# Reading a minibinder interface on a winged helix-turn-helix regulator

The target, a winged helix-turn-helix transcriptional regulator from Actinomycetes: MSEVERSSQIEECRRIAASWTPVLHALANEERLLIALWLAGSECTVRELEQVTGLRQSLVSYHLQALRKAGLVSASPVGRSNQYRLAHAKLDQLATLIGNLEPETD

The starting design, a 79-residue minibinder: DELEELLEEFERVWRSGSIEELVRALVRFLEMIIEVMEEAEEGGDSEDARRRMKKLLKYFRRLFRAIIEIVRRIRRRRR

A model of the two together, with the target as the first chain:
């Protein structure tokens, strides 16, 4: 493997780490991960997330804001409320990246 | 060796079906991935760091498959 190829692989690994570290930090919290799991199943309002998690509205909103800043959720208005959903683009990027890093066959 | 212990714990939790135990195991796994990635960001150029990250990504894929199945179970319960 040439020096250029080795340097390129290391830079790619660093780029992956930099891109995904904020995402992983957002998910490395039991309450936030639980919220993300419910959103992976269906779009939810804050009130629905309160009901299924048992967390207070302010805490649910705080965690959703953290997930949103990490690019993991998006919100759209439904009447007076916001409906939250998992941002599929980020998950699709992860799946593509994992496929590119592994050998095609075992 | 910590990765093998986490994988064994995850497989046990998967069979038990407890959502809370699974969430806790996933957080531990994510914390380990973060540690490896932060070492890589701090200029770790070693093949060991890259090899470990590749391994963790493989385990992460297993966790995502398990997460999807758990989400399907949650959706069935809500009906």
């Amino acid at each position: 493997m040439s020096e250029v190829e080795r340097s390129s692989q290391i830079e790619e690994c660093r780029r992956i780490a930099a891109s995904w570290t904020p995402v992983l930090h957002a998910l490395a919290n039991e309450e936030r991960l639980l919220i993300a799991l419910w959103l992976a199943g269906s779009e939810c309002t804050v009130r629905e997330l309160e009901q299924v998690t048992g967390l207070r509205q302010s805490l649910v909103s705080y965690h959703l804001q953290a997930l949103r800043k990490a690019g993991l959720v998006s919100a759209s208005p439904v009447g007076r409320s916001n409906q939250y959903r998992l941002a599929h683009a980020k998950l699709d990027q992860l799946a593509t990246l994992i496929g590119n890093l592994e050998p095609e066959t075992d | 060796d910590e990765l093998e212990e986490l994988l064994e714990e995850f497989e046990r939790v998967w069979r038990s079906g407890s959502i809370e135990e699974l969430v806790r195991a996933l957080v531990r796994f994510l914390e380990m991935i973060i540690e490896v990635m932060e070492e890589a960001e701090e200029g770790g150029d070693s093949e060991d760091a890259r090899r470990r990250m590749k391994k963790l990504l493989k385990y992460f894929r297993r966790l995502f498959r398990a997460i999807i199945e758990i989400v399907r179970r949650i959706r069935r319960r809500r009906r």

The site was a largely helical, hydrophobic surface of the target. Binder helix 2 lay along the stretch from target Ala17 to Leu33, while helix 3 reached target Leu37, Trp38, Leu94 and Ile98. Binder Arg24 and Arg61 formed salt bridges with target Glu30 and Glu102, respectively.

Nothing here was measured: the structures were computed, and every outcome was inferred from them. Each design was made by changing the binder in the template, meaning the best design up to that point, and was compared with that template.

## 1. p.Phe64Trp

The change p.Phe64Trp was predicted to be tolerated, with about the same rank. On binder helix 3, phenylalanine had rested against target Leu94, whereas the larger indole met target Leu33 and Leu37 in a shifted pose. One hydrophobic arrangement seems to have been traded for a comparable one, and the starting design remained the template.

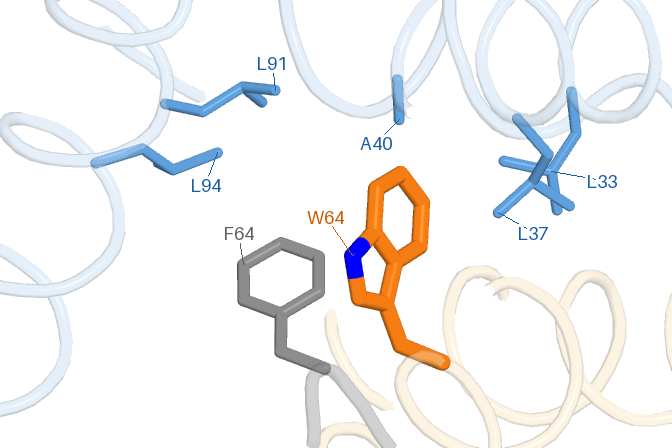
The p.Phe64Trp site with target Leu33, Leu37 and Leu94, showing the old side chain in gray, the new one in orange and target residues in blue. Here and below, any dashes link polar atoms that lie close in one sampled model; a bond that most other predictions lack is treated as absent in the text.

## 2. p.Val23Lys

With p.Val23Lys, the design ranked lower. Valine on helix 2 had fitted against target Glu30 and Leu33, but the lysine variant could not be placed reliably. Although lysine might in principle pair with the glutamate, its long chain was probably a poor substitute for a compact hydrophobic group.

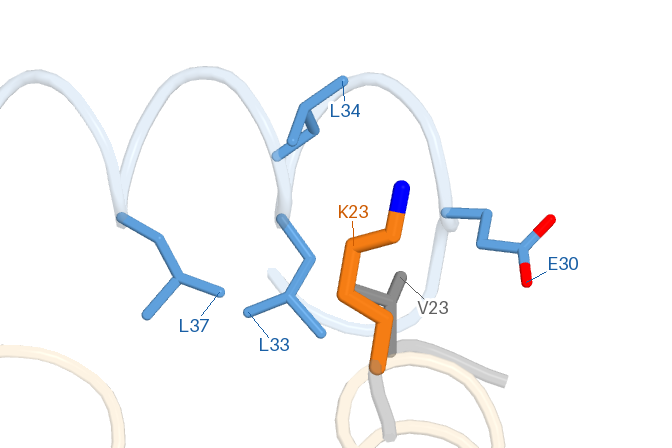
The p.Val23Lys change beside target Glu30, Leu33, Leu34 and Leu37.

## 3. p.Met53Ile

A large predicted loss followed p.Met53Ile. Methionine on helix 3 had only grazed target Cys13, and the variant had no dependable binding pose. So faint a contact did not explain the result, although a stiff, β-branched isoleucine may have disturbed the binder's own packing.

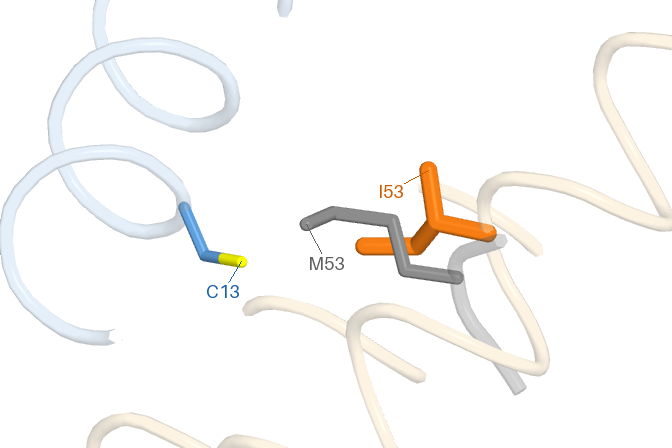
The p.Met53Ile variant laid onto the earlier pose, with target Cys13.

## 4. p.Glu31Gln

The change p.Glu31Gln was computed to be neutral and was not retained. Both side chains, on helix 2, merely brushed target Ala28. Replacing a carboxylate with an amide removes a charge while preserving shape, and this peripheral charge apparently mattered little.

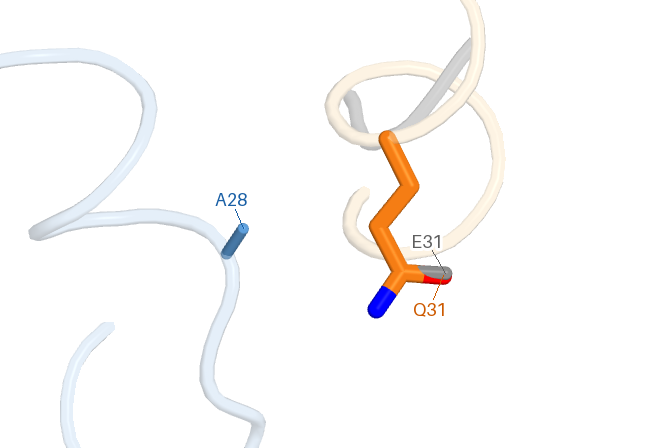
The p.Glu31Gln change next to target Ala28.

## 5. p.Ile34Met

The p.Ile34Met design was inferior by the score. Isoleucine on helix 2 had nestled against target Leu24 and His25, while methionine left the binder's placement uncertain. Both residues are hydrophobic, which suggested that the branched shape of isoleucine mattered as well as its chemistry.

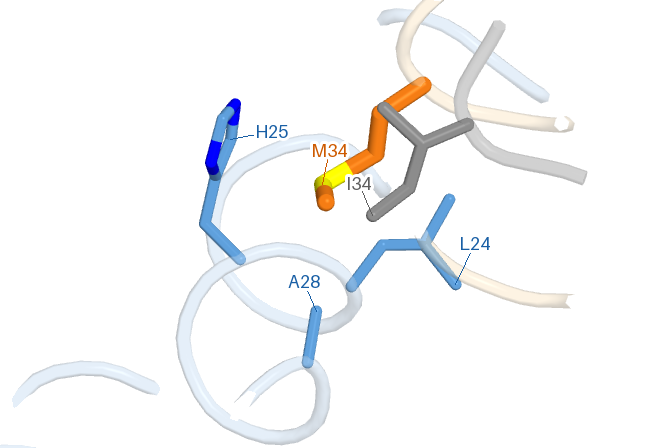
The p.Ile34Met change with target Leu24, His25 and Ala28.

## 6. p.Ile34Tyr

The change p.Ile34Tyr was predicted to be damaging. Again, no trustworthy complex emerged to replace the isoleucine contacts with target Leu24 and His25. A broad aromatic ring apparently suited this spot no better than a flexible chain, consistent with a need for a particular shape.

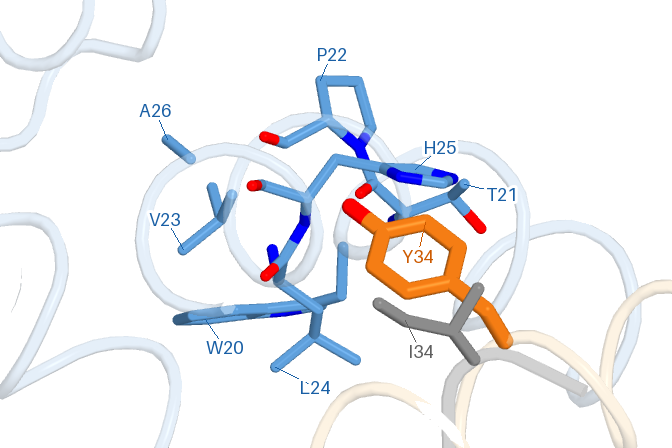
The p.Ile34Tyr variant overlaid on the earlier pose, with target Trp20 through Ala26.

## 7. p.Ile33Arg

With p.Ile33Arg, the design ranked far lower. Isoleucine on helix 2 had made only glancing contact with target Leu24, yet the arginine variant lacked a credible pose. That contact alone could hardly explain the loss. Arginine may have brought charge into a hydrophobic region of the interface or of the binder's core.

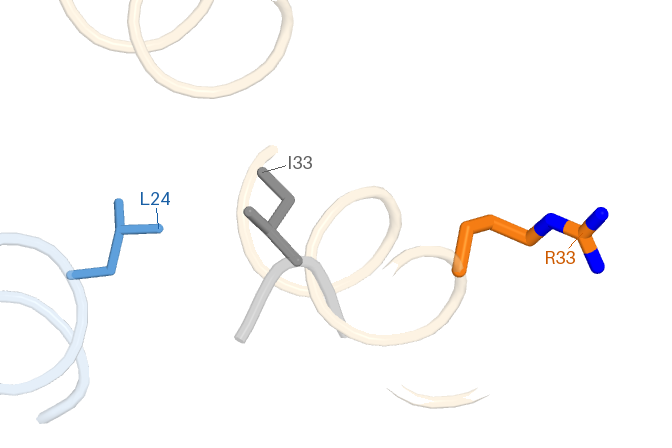
The p.Ile33Arg variant superposed on the earlier pose, near target Leu24.

## 8. p.Arg61Phe

The change p.Arg61Phe gave a predicted gain and entered the template. On helix 3, arginine's salt bridge to target Glu102 gave way to a phenyl ring against target Ala95. The pose shifted, bringing binder Phe64 onto target Leu33 and Leu37, and binder Ile68 onto target Ala40. Exposed salt bridges compete with water, so hydrophobic contact and the reseating of the helix plausibly outweighed the lost ion pair.

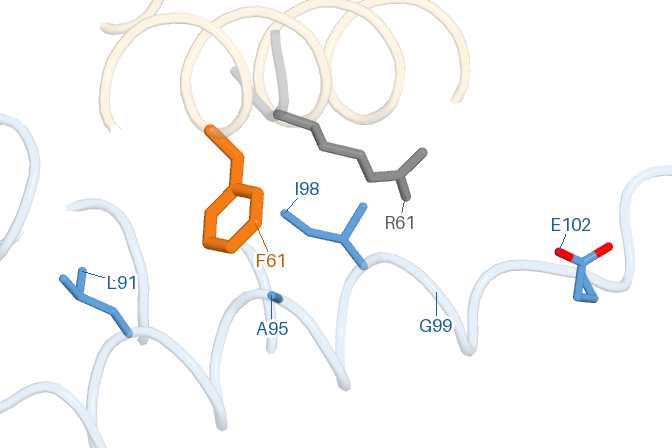
The p.Arg61Phe change among target Leu91, Ala95, Ile98 and Glu102.

## 9. p.Arg24Lys + p.Arg50Asn + p.Arg75Phe

Together, p.Arg24Lys + p.Arg50Asn + p.Arg75Phe were computed to be unfavorable. Lys24 on helix 2 still touched target Glu30 but lacked the salt bridge. On helix 3, Asn50 lost arginine's contact with target Cys13. Phe75 stayed against target Trp38, giving up a hydrogen bond to its backbone and a contact with target Ser42. These losses may have added up, but none could be blamed individually.

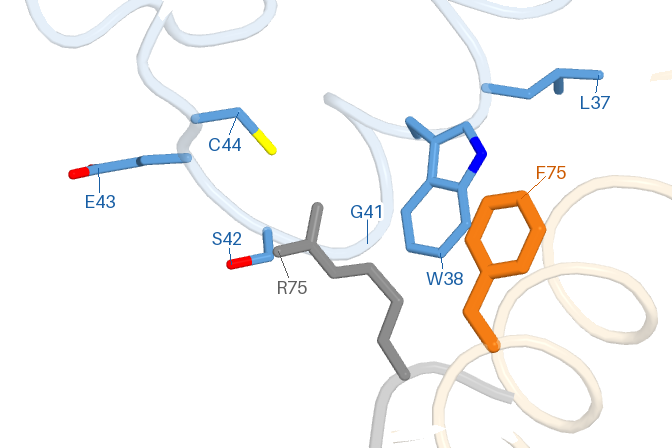
The p.Arg75Phe change with target Leu37, Trp38, Gly41 and Ser42.

## 10. p.Leu30Gly + p.Ile34Val + p.Arg51Lys

The combination p.Leu30Gly + p.Ile34Val + p.Arg51Lys produced a large predicted loss. In the template, Leu30 had covered target Leu27 and Ala28, Ile34 had met target Leu24 and His25, and Arg51 on helix 3 had paired with target Glu104. The variant's pose was unreliable. Shrinking neighboring hydrophobic residues could hollow out the face of helix 2, and glycine tends to destabilize helices, but the effects were not separated.

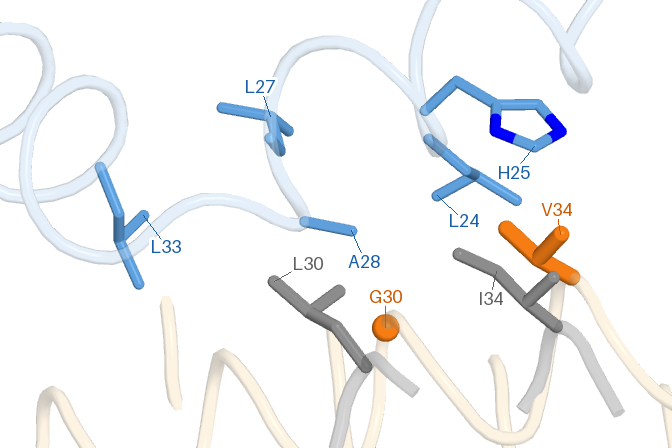
The p.Leu30Gly and p.Ile34Val changes facing target Leu24, His25, Leu27 and Ala28.

## 11. p.Arg51Val

The change p.Arg51Val was predicted to be tolerated, and the template stayed as it was. Arginine had formed a salt bridge with target Glu104, whereas valine found no lasting partner. That ion pair, near the target's C terminus, apparently contributed little, making position 51 a less likely cause of the preceding loss.

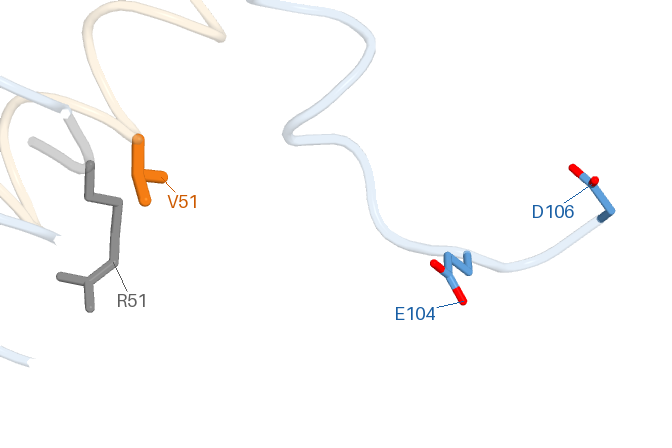
The p.Arg51Val change near target Glu104 and Asp106.

## 12. p.Met37His + p.Lys54Leu + p.Arg72Trp

The design carrying p.Met37His + p.Lys54Leu + p.Arg72Trp was far inferior by the score. Met37 on helix 2 had lain against target Ala17 and Leu24, but histidine only skimmed target Thr21. On helix 3, Leu54 touched target Cys13 and Leu101, losing lysine's contact with target Ile98 and its hydrogen bond to the Leu101 backbone. Trp72 remained beside target Gly41 without arginine's hydrogen bond to the backbone of target Ala40. Lost hydrophobic contact and lost hydrogen bonds were both plausible causes.

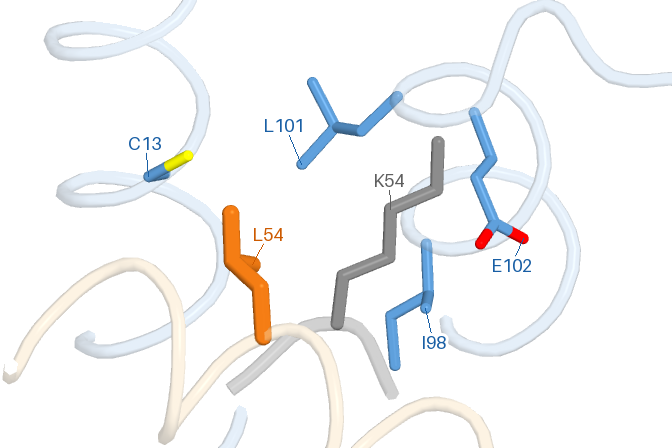
The p.Lys54Leu change with target Cys13, Ile98, Leu101 and Glu102.

## 13. p.Met37Tyr

With p.Met37Tyr, the design ranked lower. Tyrosine preserved methionine's contact with target Ala17 but reached target Thr21 in place of Leu24. Histidine had also missed Leu24, suggesting that a flexible, nonpolar chain could follow this surface where a rigid ring could not.

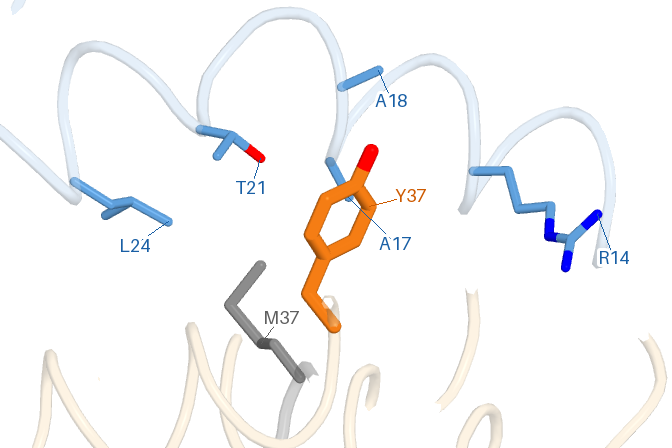
The p.Met37Tyr change beside target Ala17, Thr21 and Leu24.

## 14. p.Glu41Ala

The change p.Glu41Ala was predicted to be advantageous and was carried forward. In the current template, glutamate on helix 2 had no persistent target contact, whereas alanine sat against target Ala17 and Ala18. A methyl group probably allowed a close approach to these small residues without the cost of stripping water from a carboxylate.

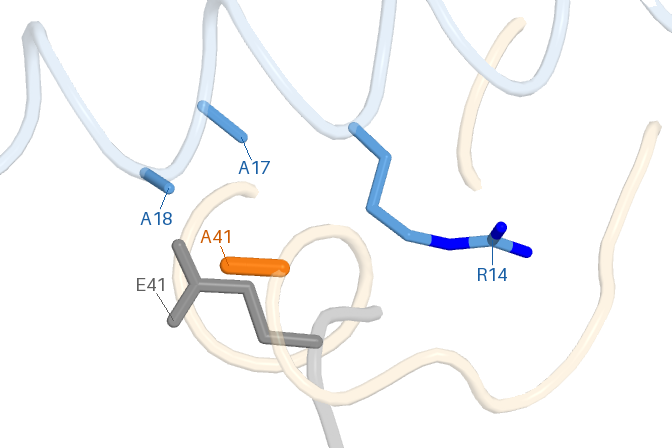
The p.Glu41Ala change with target Arg14, Ala17 and Ala18, the old binder laid onto the new pose.

## 15. p.Ile68Val

The p.Ile68Val design ranked higher and became the template. Both isoleucine and valine, on helix 3, contacted target Ala40, so the contacts did not account for the gain. Removing one carbon may have eased a tight fit while keeping a branched hydrophobic surface.

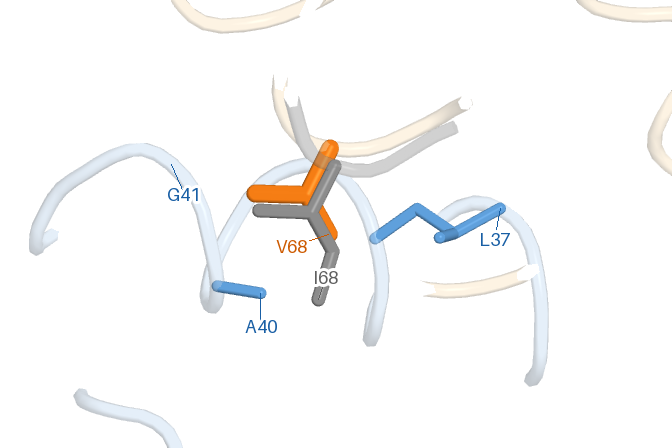
The p.Ile68Val change near target Leu37, Ala40 and Gly41.

## 16. p.Leu30Ala

The change p.Leu30Ala was computed to be unfavorable. Leucine had spanned target Leu27 and Ala28, but alanine reached only Ala28. Contacts also rearranged elsewhere: binder Phe60 met target Leu24, while binder Phe64 lost target Ala40 and Leu91. Because alanine favors helices, the loss pointed to missing hydrophobic bulk, which the earlier glycine had also lacked.

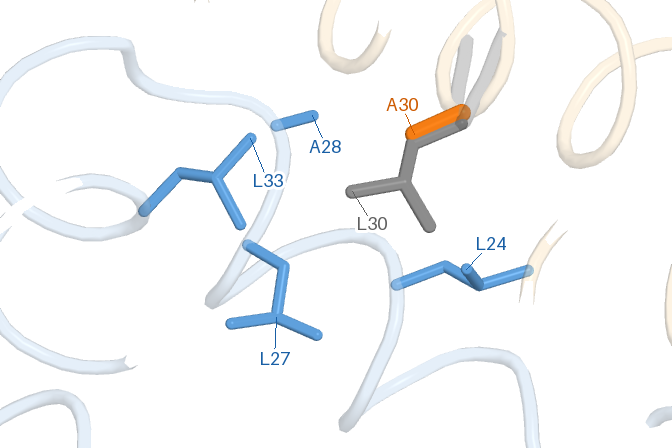
The p.Leu30Ala change facing target Leu24, Leu27, Ala28 and Leu33.

## 17. p.Val23Leu

A large predicted loss accompanied p.Val23Leu. Valine had touched target Glu30, Leu33 and Leu34, and leucine kept only the leucine contacts. Binder Val27 and Phe64 both came away from target Leu33. Taken with the lysine result, this suggested that position 23 had little room, and that a longer side chain displaced its neighbors even when hydrophobic.

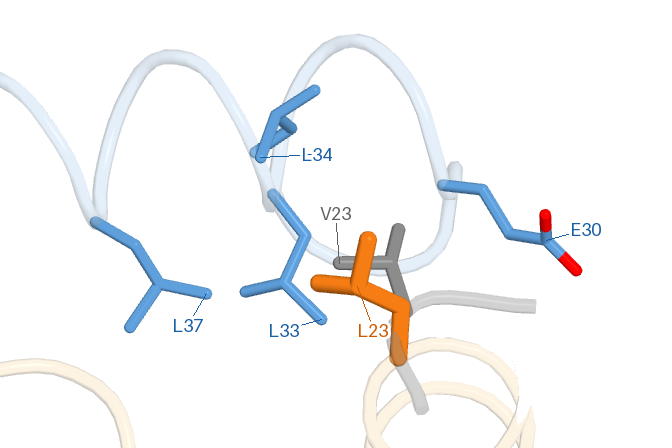
The p.Val23Leu change among target Glu30, Leu33, Leu34 and Leu37.

## 18. p.Ala40Leu + p.Phe64Trp + p.Ile67Ala

The combination p.Ala40Leu + p.Phe64Trp + p.Ile67Ala was superior by the score and became the template. On helix 2, binder Ala40 had hardly reached target Arg14 and Ala17, whereas leucine settled against target Cys13. Trp64 kept phenylalanine's contacts with target Leu33, Leu37, Ala40, Leu86 and Leu91, and added Ala36. Ala67, like isoleucine, touched target Leu37. The gain came despite loss of the salt bridge between binder Arg24 and target Glu30.

Trimming position 67, a helical turn from position 64, may have made room for the indole. However, p.Phe64Trp alone had been neutral in an earlier template, and the credit belonged to the set.

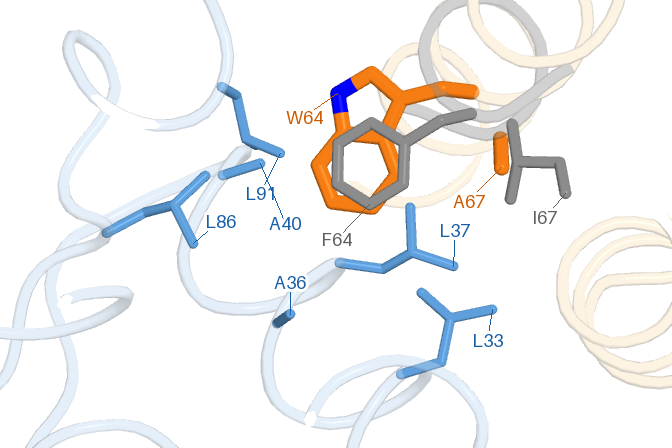
The p.Phe64Trp and p.Ile67Ala changes with target Leu33, Ala36, Leu37, Ala40, Leu86 and Leu91.

## 19. p.Lys54Asn

The change p.Lys54Asn left the predicted rank about level and was not kept. Asparagine retained lysine's contact with target Ile98 and replaced the salt bridge to target Glu102 with a hydrogen bond. The backbone hydrogen bond from binder Ala41 to target Arg14 also disappeared. A neutral polar group apparently served about as well as a charge at position 54.

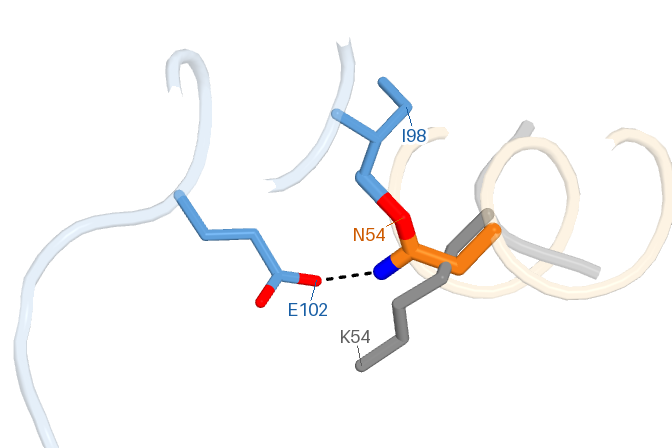
The p.Lys54Asn change beside target Ile98 and Glu102.

## What the predictions favored

Design 18 was the best overall. It ranked far higher than the start, had a confidently predicted interface, and carried p.Ala40Leu + p.Glu41Ala + p.Arg61Phe + p.Phe64Trp + p.Ile67Ala + p.Ile68Val.

Its sequence: DELEELLEEFERVWRSGSIEELVRALVRFLEMIIEVMEELAEGGDSEDARRRMKKLLKYFFRLWRAAVEIVRRIRRRRR

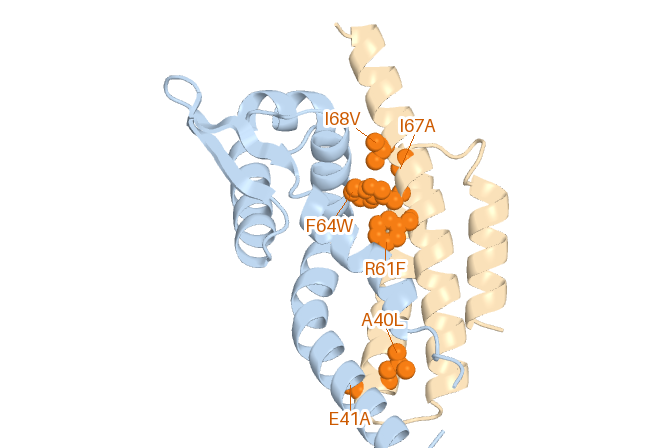
The whole final complex, with the target in pale blue, the binder in pale orange and side chains that differ from the start as orange spheres.

On binder helix 2, the predictions favored closely fitted hydrophobic residues: compact Val23 at target Leu33, a full leucine at position 30 over target Leu27 and Ala28, and Ile34 and flexible Met37 at target Leu24. Small, uncharged Ala41 suited the close approach to the target helix bearing Arg14 and Ala17.

On helix 3, they favored Phe61 at target Leu94 and Ala95, an aromatic residue at position 64 in the patch around target Leu33 and Leu37, and Val68 against target Ala40. Binder Trp64, Ala67 and Leu40 were supported only as a group. Salt bridges to target Glu30, Glu102 and Glu104 each appeared dispensable in at least one design, although combined changes that removed several polar contacts ranked lower.

The changes to avoid, by these predictions, were lengthening position 23, shrinking position 30, reshaping position 34 and placing a polar ring at position 37. Even faint target contact did not make a position free to change, as arginine at 33 and isoleucine at 53 showed. Above all, the modelled site favored hydrophobic side chains of the appropriate size and shape.